This site on the mannose/fructose/sorbose PTS transporter subunit IIB from Enterococcaceae posed a mixed chemical problem. Its helical surface placed greasy side chains and small alanines among charged groups, beside a loop carrying arginine and histidine. A binder, here a nanobody, had to cover it without stranding polar atoms away from water.

Target sequence: MGEIAFARVDSRLIHGQVVTKWAKSSGANVIYIVDDKISQDAFTKEIYQAAGSSYGFKVKAFSAEEVLAKWQVDHFGADKVFLLFSDVPTALTCLNQDLPIPVLNLGGMPLSQGKSFFIKNIALSQSEMEDLRQLAQAKQMVIYAQTVPDAQRKNL

Starting nanobody: ELQLVESGGGLVQAGGSLTVSCAASGFTFDSLAEHWSRQAPGKERELVATIMDMVGINYADTVKGRFTISRDNAKNTLYLQMNSLKPEDTAMYYCARFPPYHPHLSYWGQGTQVTVSG

Modelled complex:
Amino acid sequence: MGEIAFARVDSRLIHGQVVTKWAKSSGANVIYIVDDKISQDAFTKEIYQAAGSSYGFKVKAFSAEEVLAKWQVDHFGADKVFLLFSDVPTALTCLNQDLPIPVLNLGGMPLSQGKSFFIKNIALSQSEMEDLRQLAQAKQMVIYAQTVPDAQRKNL
Amino acid sequence: ELQLVESGGGLVQAGGSLTVSCAASGFTFDSLAEHWSRQAPGKERELVATIMDMVGINYADTVKGRFTISRDNAKNTLYLQMNSLKPEDTAMYYCARFPPYHPHLSYWGQGTQVTVSG
Repeated sequence: MGEIAFARVDSRLIHGQVVTKWAKSSGANVIYIVDDKISQDAFTKEIYQAAGSSYGFKVKAFSAEEVLAKWQVDHFGADKVFLLFSDVPTALTCLNQDLPIPVLNLGGMPLSQGKSFFIKNIALSQSEMEDLRQLAQAKQMVIYAQTVPDAQRKNL
Repeated sequence: ELQLVESGGGLVQAGGSLTVSCAASGFTFDSLAEHWSRQAPGKERELVATIMDMVGINYADTVKGRFTISRDNAKNTLYLQMNSLKPEDTAMYYCARFPPYHPHLSYWGQGTQVTVSG
């Protein structure tokens, strides 16, 4: 029976901290990258698949539409899934379409125009923060920022 | 502007060795991920080797044990040392780099030809 073992937003996607700390501790056996452009880019998918296999994880890449469709069809089949979103808007799309994520971790997201640090290394725009807080309340989910398991955690 | 220039290709006898390199110019930032790929005539492009920050190095099964990827960040240069070359390694070899925080953007070189004769 498929399940969502962990869900994270991280603009760097797969890097050592994701694979060694969050993914292993989650008990997931597969990483689902959710990014509309990567889902259509065979070479970029191959790079992340190679990265995941170094740590014993299969990697699949989906658009937001594809991952939602797969959940509706078979609840991710037999996969125990680490969901990895490339940005907040992609995660919001899936949440607004009722992908059942009870806890969302926010990882590294760089400072850019219109954004400010919520905590060190994790920047959000005002609209992203408001949308995430509204979803957390409406769906009774926990959304929190934490770069690595040992770091400071801050709930939205 | 960012440019990647491969060099070091050429004709080599089967069993021989060759190092190809990829020099970056026009930027000063390290890449999150770098890789070599190749395309033989009439075949699809295939991934050969990857090097990713904090993940490490991976090779295609067809080259594992024979090829070594490395990089010199001080020179902004990526290398592929190819040993025990076979005629089936004949291909155009390409490097690519991803900048940090833009994992779906790739910068590609124009390629360098490696030809392995029996």

All structures and binding effects here came from computation, not experiment. Numbering runs sequentially along each chain, with no antibody scheme.

## Step 1: D53Y + F98S + P103L

These edits changed the binder's Asp53 in CDR2 and Phe98 and Pro103 in CDR3. The starting design had no reliable pose, so their contacts were unknown. Taken together, the edits appeared to disfavor predicted binding. The variant could not be placed reliably either, leaving no structural explanation.

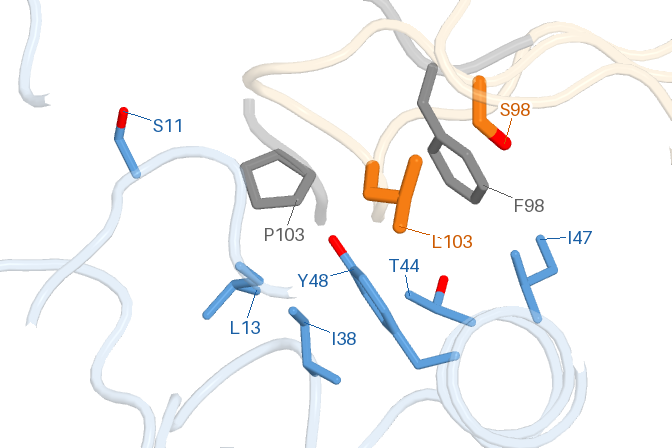
P103L and F98S near target Ile38, Thr44, Ile47 and Tyr48, with old side chains gray, new ones orange and target residues blue. Each close-up shows one of several predicted models, with close polar atoms joined by dashes; the text counts only contacts that most of the models share.

## Step 2: P103Y + S106Q

Again from the start, CDR3 took larger side chains in place of Pro103 and Ser106, neither with known partners. My read on the prediction: probably a loss in affinity. The pose stayed uncertain, and both edits were dropped.

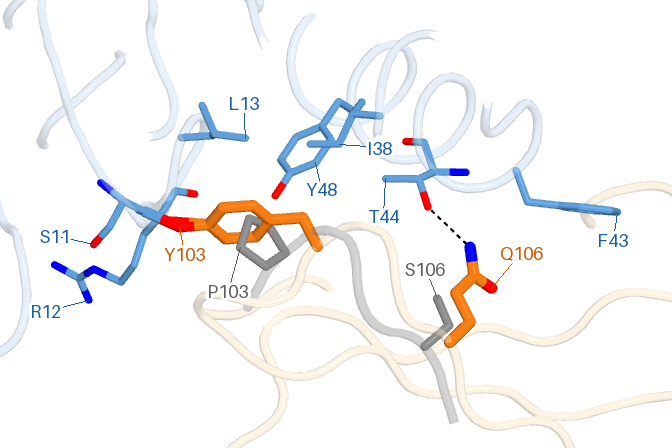
P103Y and S106Q near target Arg12, Ile38, Phe43, Thr44 and Tyr48.

## Step 3: L32I + Y101R

Leu32 in CDR1 became its beta-branched isomer, and Tyr101 in CDR3 became positively charged. This variant was predicted to engage the target less strongly than the parent sequence did. Neither had a trustworthy pose to explain why, and the starting design remained the parent sequence.

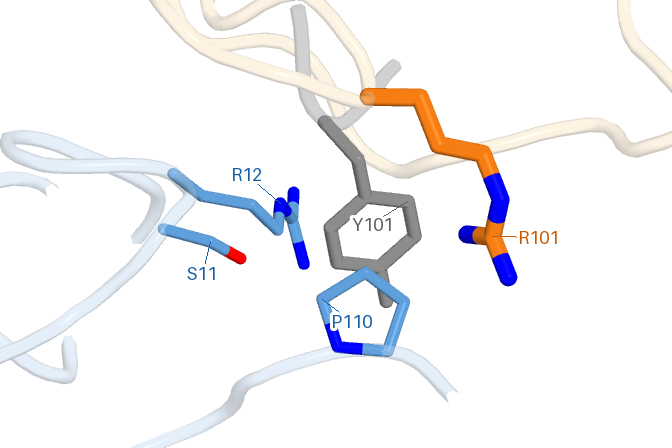
Y101R near target Ser11, Arg12 and Pro110.

## Step 4: N58H + F98L + S106H

Histidines replaced Asn58 in CDR2 and Ser106 in CDR3, while Phe98 shrank to leucine. None had assignable contacts beforehand. As a group, the edits appeared to favor predicted binding, and they were kept.

A credible pose emerged. Binder His58 lay against target Ala50, Leu98 met target Ile47, and His106 rested on target Phe43 while hydrogen-bonding to Thr44. Together they plausibly anchored the nanobody along the helix, though no single edit could take the credit.

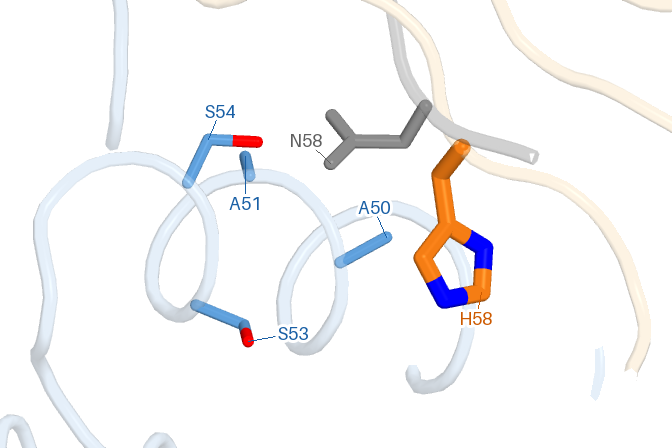
N58H near target Ala50, Ala51, Ser53 and Ser54.

## Step 5: M52I + D53L

In CDR2, Met52 had packed against target Ala51, and Asp53 had grazed target Gly16. My read on the modelled pair: probably a gain in affinity, so both were carried forward.

Ile52 covered target Ile47, Ala50 and Ala51, while Leu53 brushed target His15 and Gly16. Elsewhere, binder Ala33 and Arg45 gained helix contacts as binder His35 and Leu47 lost some. Broader nonpolar packing or removal of an unpaired charge could have explained the gain.

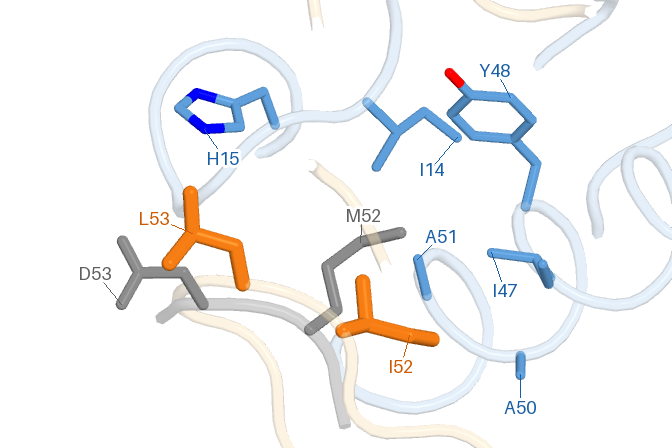
M52I and D53L near target His15, Ile47, Ala50 and Ala51.

## Step 6: G56I

Gly56 in CDR2 had no lasting contact with the target. Taken on its own, G56I appeared to favor predicted binding, and it joined the parent sequence.

The isoleucine reached target Ala51, Ser54 and Tyr55, probably burying surface that glycine had left open. Hydrogen bonds also appeared from the binder's Pro103 backbone to target Thr44 and from His106 to target Asp41, although a few packing contacts elsewhere were lost.

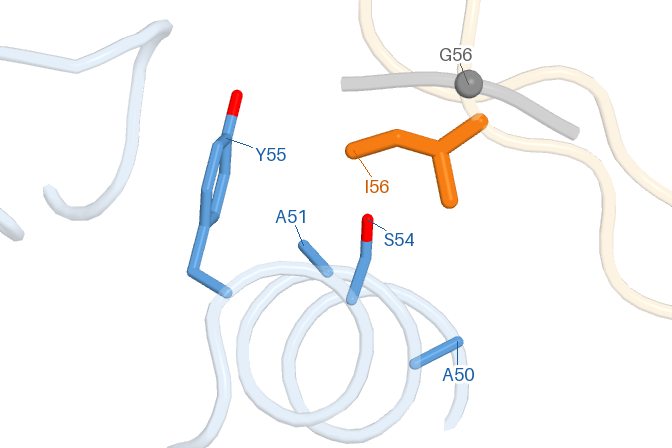
G56I near target Ala50, Ala51, Ser54 and Tyr55.

## Step 7: L32F + P100V

Binder Leu32 had leaned on target Tyr48, while Pro100 in CDR3 had only skimmed target Ser11 and Arg12. The variant was predicted to engage the target about as strongly as the parent sequence did, and it was not kept.

Phe32 touched target Ile47 and Tyr48, and Val100 met target Arg12 and His15. Losses elsewhere, including the backbone hydrogen bond to target Thr44, may have offset this extra packing.

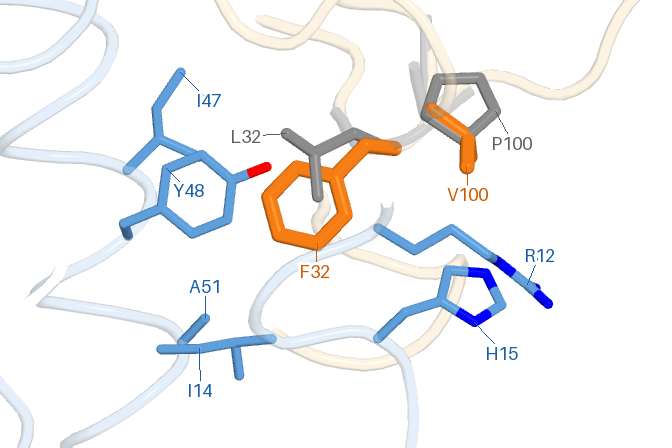
L32F and P100V near target Arg12, His15, Ile47 and Tyr48.

## Step 8: L105R

Leu105 in CDR3 had no consistent partner on the target. My read on L105R: probably no real difference in predicted affinity. The arginine found no partner either, which likely made its charge unimportant. The parent sequence stood.

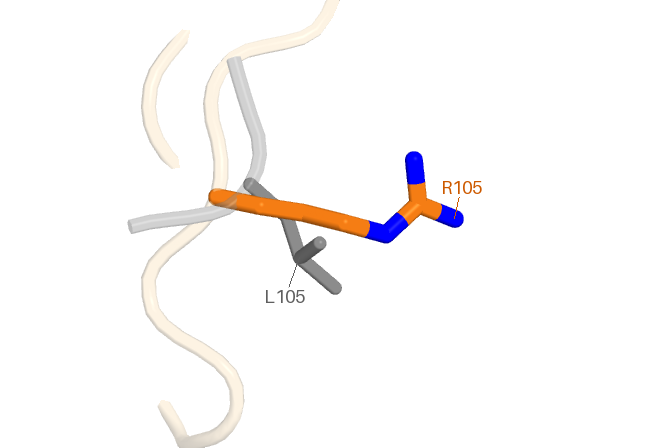
L105R, with no target residue near enough to draw.

## Step 9: P103G + L105R

The same arginine edit came with removal of the binder's Pro103 ring. That residue had packed against target Ile38 and Tyr48, with its backbone bonded to Thr44. Together, the edits appeared binding-neutral in the model, and neither was retained.

Gly103 merely grazed target Lys37, and Arg105 remained unengaged. The contacts did not explain why giving up so much cost so little.

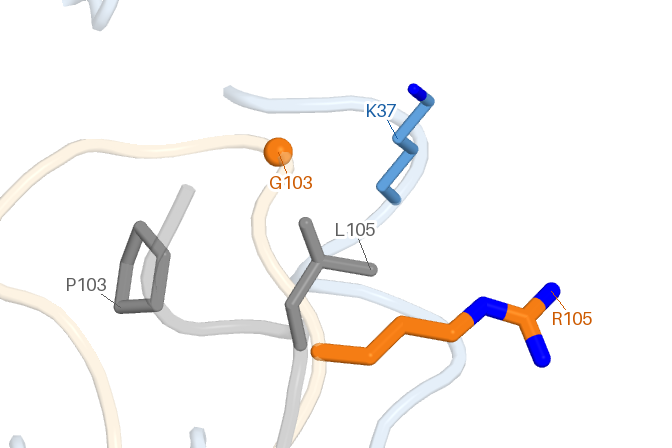
P103G and L105R near target Lys37, with the old binder laid onto the new pose.

## Step 10: V55T + P100L

Val55 in CDR2 had made no persistent contact, and Pro100 still only skimmed target Ser11 and Arg12. This variant was predicted to engage the target more strongly than the parent sequence did, and replaced it.

Leu100 packed against target Arg12, whose aliphatic stem can accommodate a nonpolar neighbor, and binder Leu32 picked up target Ile47. Thr55 stayed off the interface. That made the leucine the likelier contributor, but the edits were never separated.

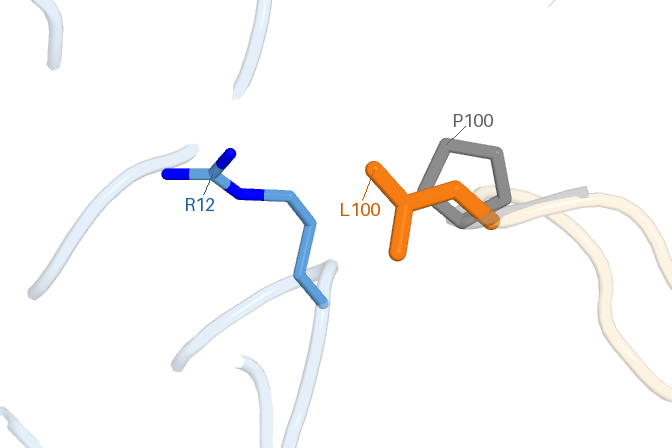
P100L beside target Arg12.

## Step 11: Y101D

Tyr101 in CDR3 had lain across target Ser11, Arg12 and Pro110. My read on Y101D: probably a gain in computed affinity, and it was kept.

The aspartate formed a salt bridge with target Arg12, with no contact changes elsewhere. Pairing that positive charge was apparently worth more than the ring's wider coverage.

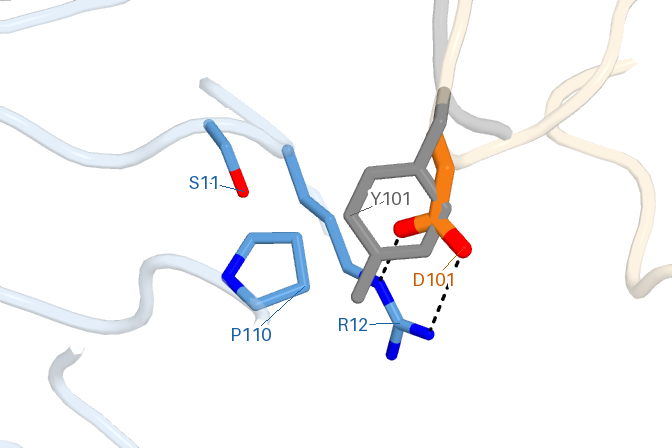
Y101D near target Ser11, Arg12 and Pro110.

## Step 12: L32I

By now, binder Leu32 spanned target Ile47 and Tyr48. Taken on its own, L32I appeared to disfavor predicted binding, so leucine stayed.

Ile32 held only target Tyr48. CDR3 contacts shifted too: Leu98 moved from target Thr44 to Ile47, and Pro103 lost target Thr44 and Tyr48 while gaining Leu13. Branching nearer the backbone probably fitted this spot less well, despite similar hydrophobicity.

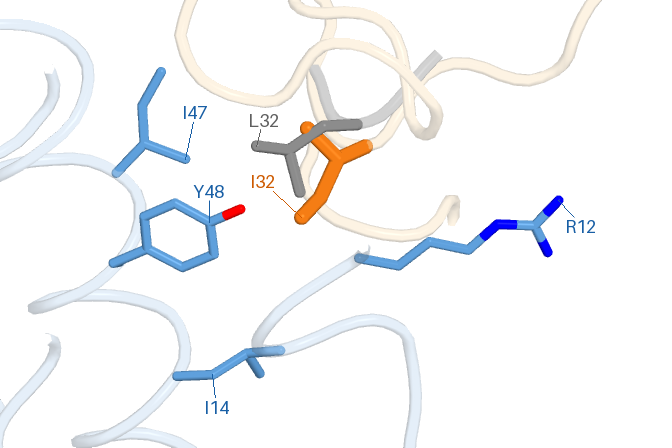
L32I near target Arg12, Ile14, Ile47 and Tyr48.

## Step 13: L32I + P103G

Both old residues had touched target Tyr48, with Leu32 also reaching target Ile47 and Pro103 reaching target Ile38 and Thr44. The variant was predicted to engage the target less strongly than the parent sequence did, and was discarded.

Ile32 again missed target Ile47, and Gly103 barely reached the proline's former partners. Since L32I had been unfavorable alone, it could have accounted for this result.

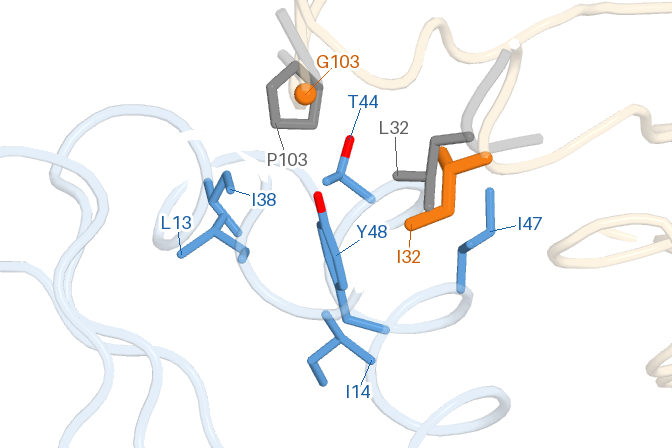
P103G and L32I near target Ile38, Thr44, Ile47 and Tyr48.

## Step 14: H106N

His106 in CDR3 had hydrogen-bonded to target Asp41 and Thr44 while resting against Phe43. My read on H106N: probably a loss in predicted affinity, so histidine stayed.

Asparagine preserved only the bond to target Thr44, and packing shifted elsewhere along the helix. The smaller amide seemingly could not match the ring's combination of reach, polarity and flat surface.

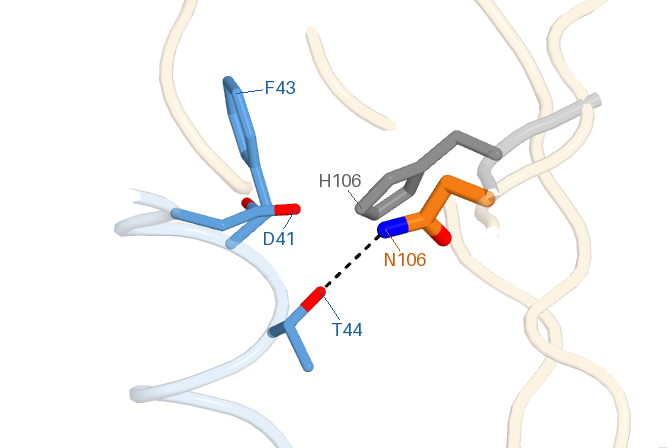
H106N near target Asp41, Phe43 and Thr44.

## Step 15: L105R

Binder Leu105 still lacked a stable target contact in the updated parent sequence. On its own, L105R again appeared binding-neutral in the model and was left out. The arginine engaged nothing, consistent with a position outside the interface.

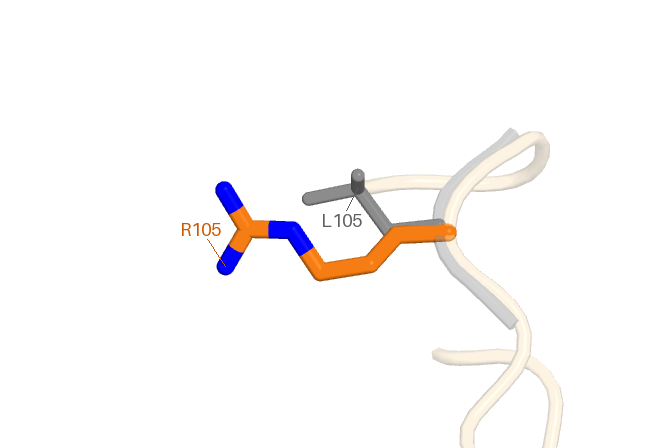
L105R, with no target residue within drawing range.

## What the predictions favored

The best design was the one from step 11, with far better predicted binding than the start. It carried M52I + D53L + V55T + G56I + N58H + F98L + P100L + Y101D + S106H.

Final nanobody: ELQLVESGGGLVQAGGSLTVSCAASGFTFDSLAEHWSRQAPGKERELVATIILMTIIHYADTVKGRFTISRDNAKNTLYLQMNSLKPEDTAMYYCARLPLDHPHLHYWGQGTQVTVSG

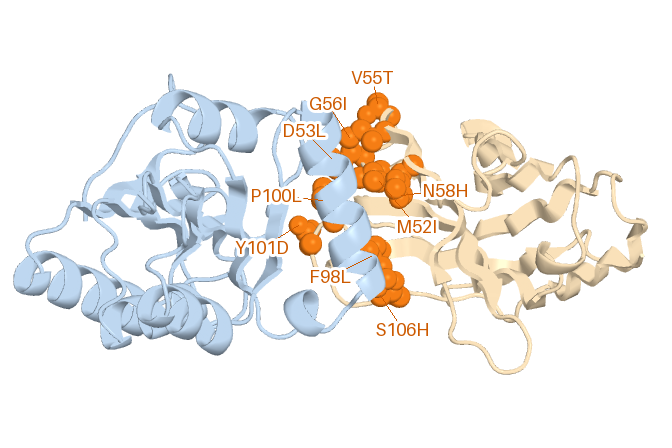
The final complex, with the target pale blue, the binder pale orange and side chains that differ from the start as orange spheres.

The predictions favored aliphatic coverage of the target helix: binder Leu32 on Ile47 and Tyr48, binder Ile52 on Ile47 and Ala50, binder Ile56 on Ala51, Ser54 and Tyr55, and binder Leu98 on Thr44. The nanobody's framework residues Arg45, Leu47 and Trp108 gathered around target Phe43.

Around that core, they favored matched polar partners: Asp101 for target Arg12, His106 for target Asp41 and Thr44, and His58 for target Glu46. Binder Leu53 and Leu100 added packing on the target loop at His15 and Arg12. Single edits gave the clearest support for Leu32, Ile56, Asp101 and His106.

The changes to avoid, by these predictions, were isoleucine at binder position 32 and asparagine at 106, along with returning to glycine at 56 or tyrosine at 101. Adding a charge at 105, where it had no partner, brought no expected benefit.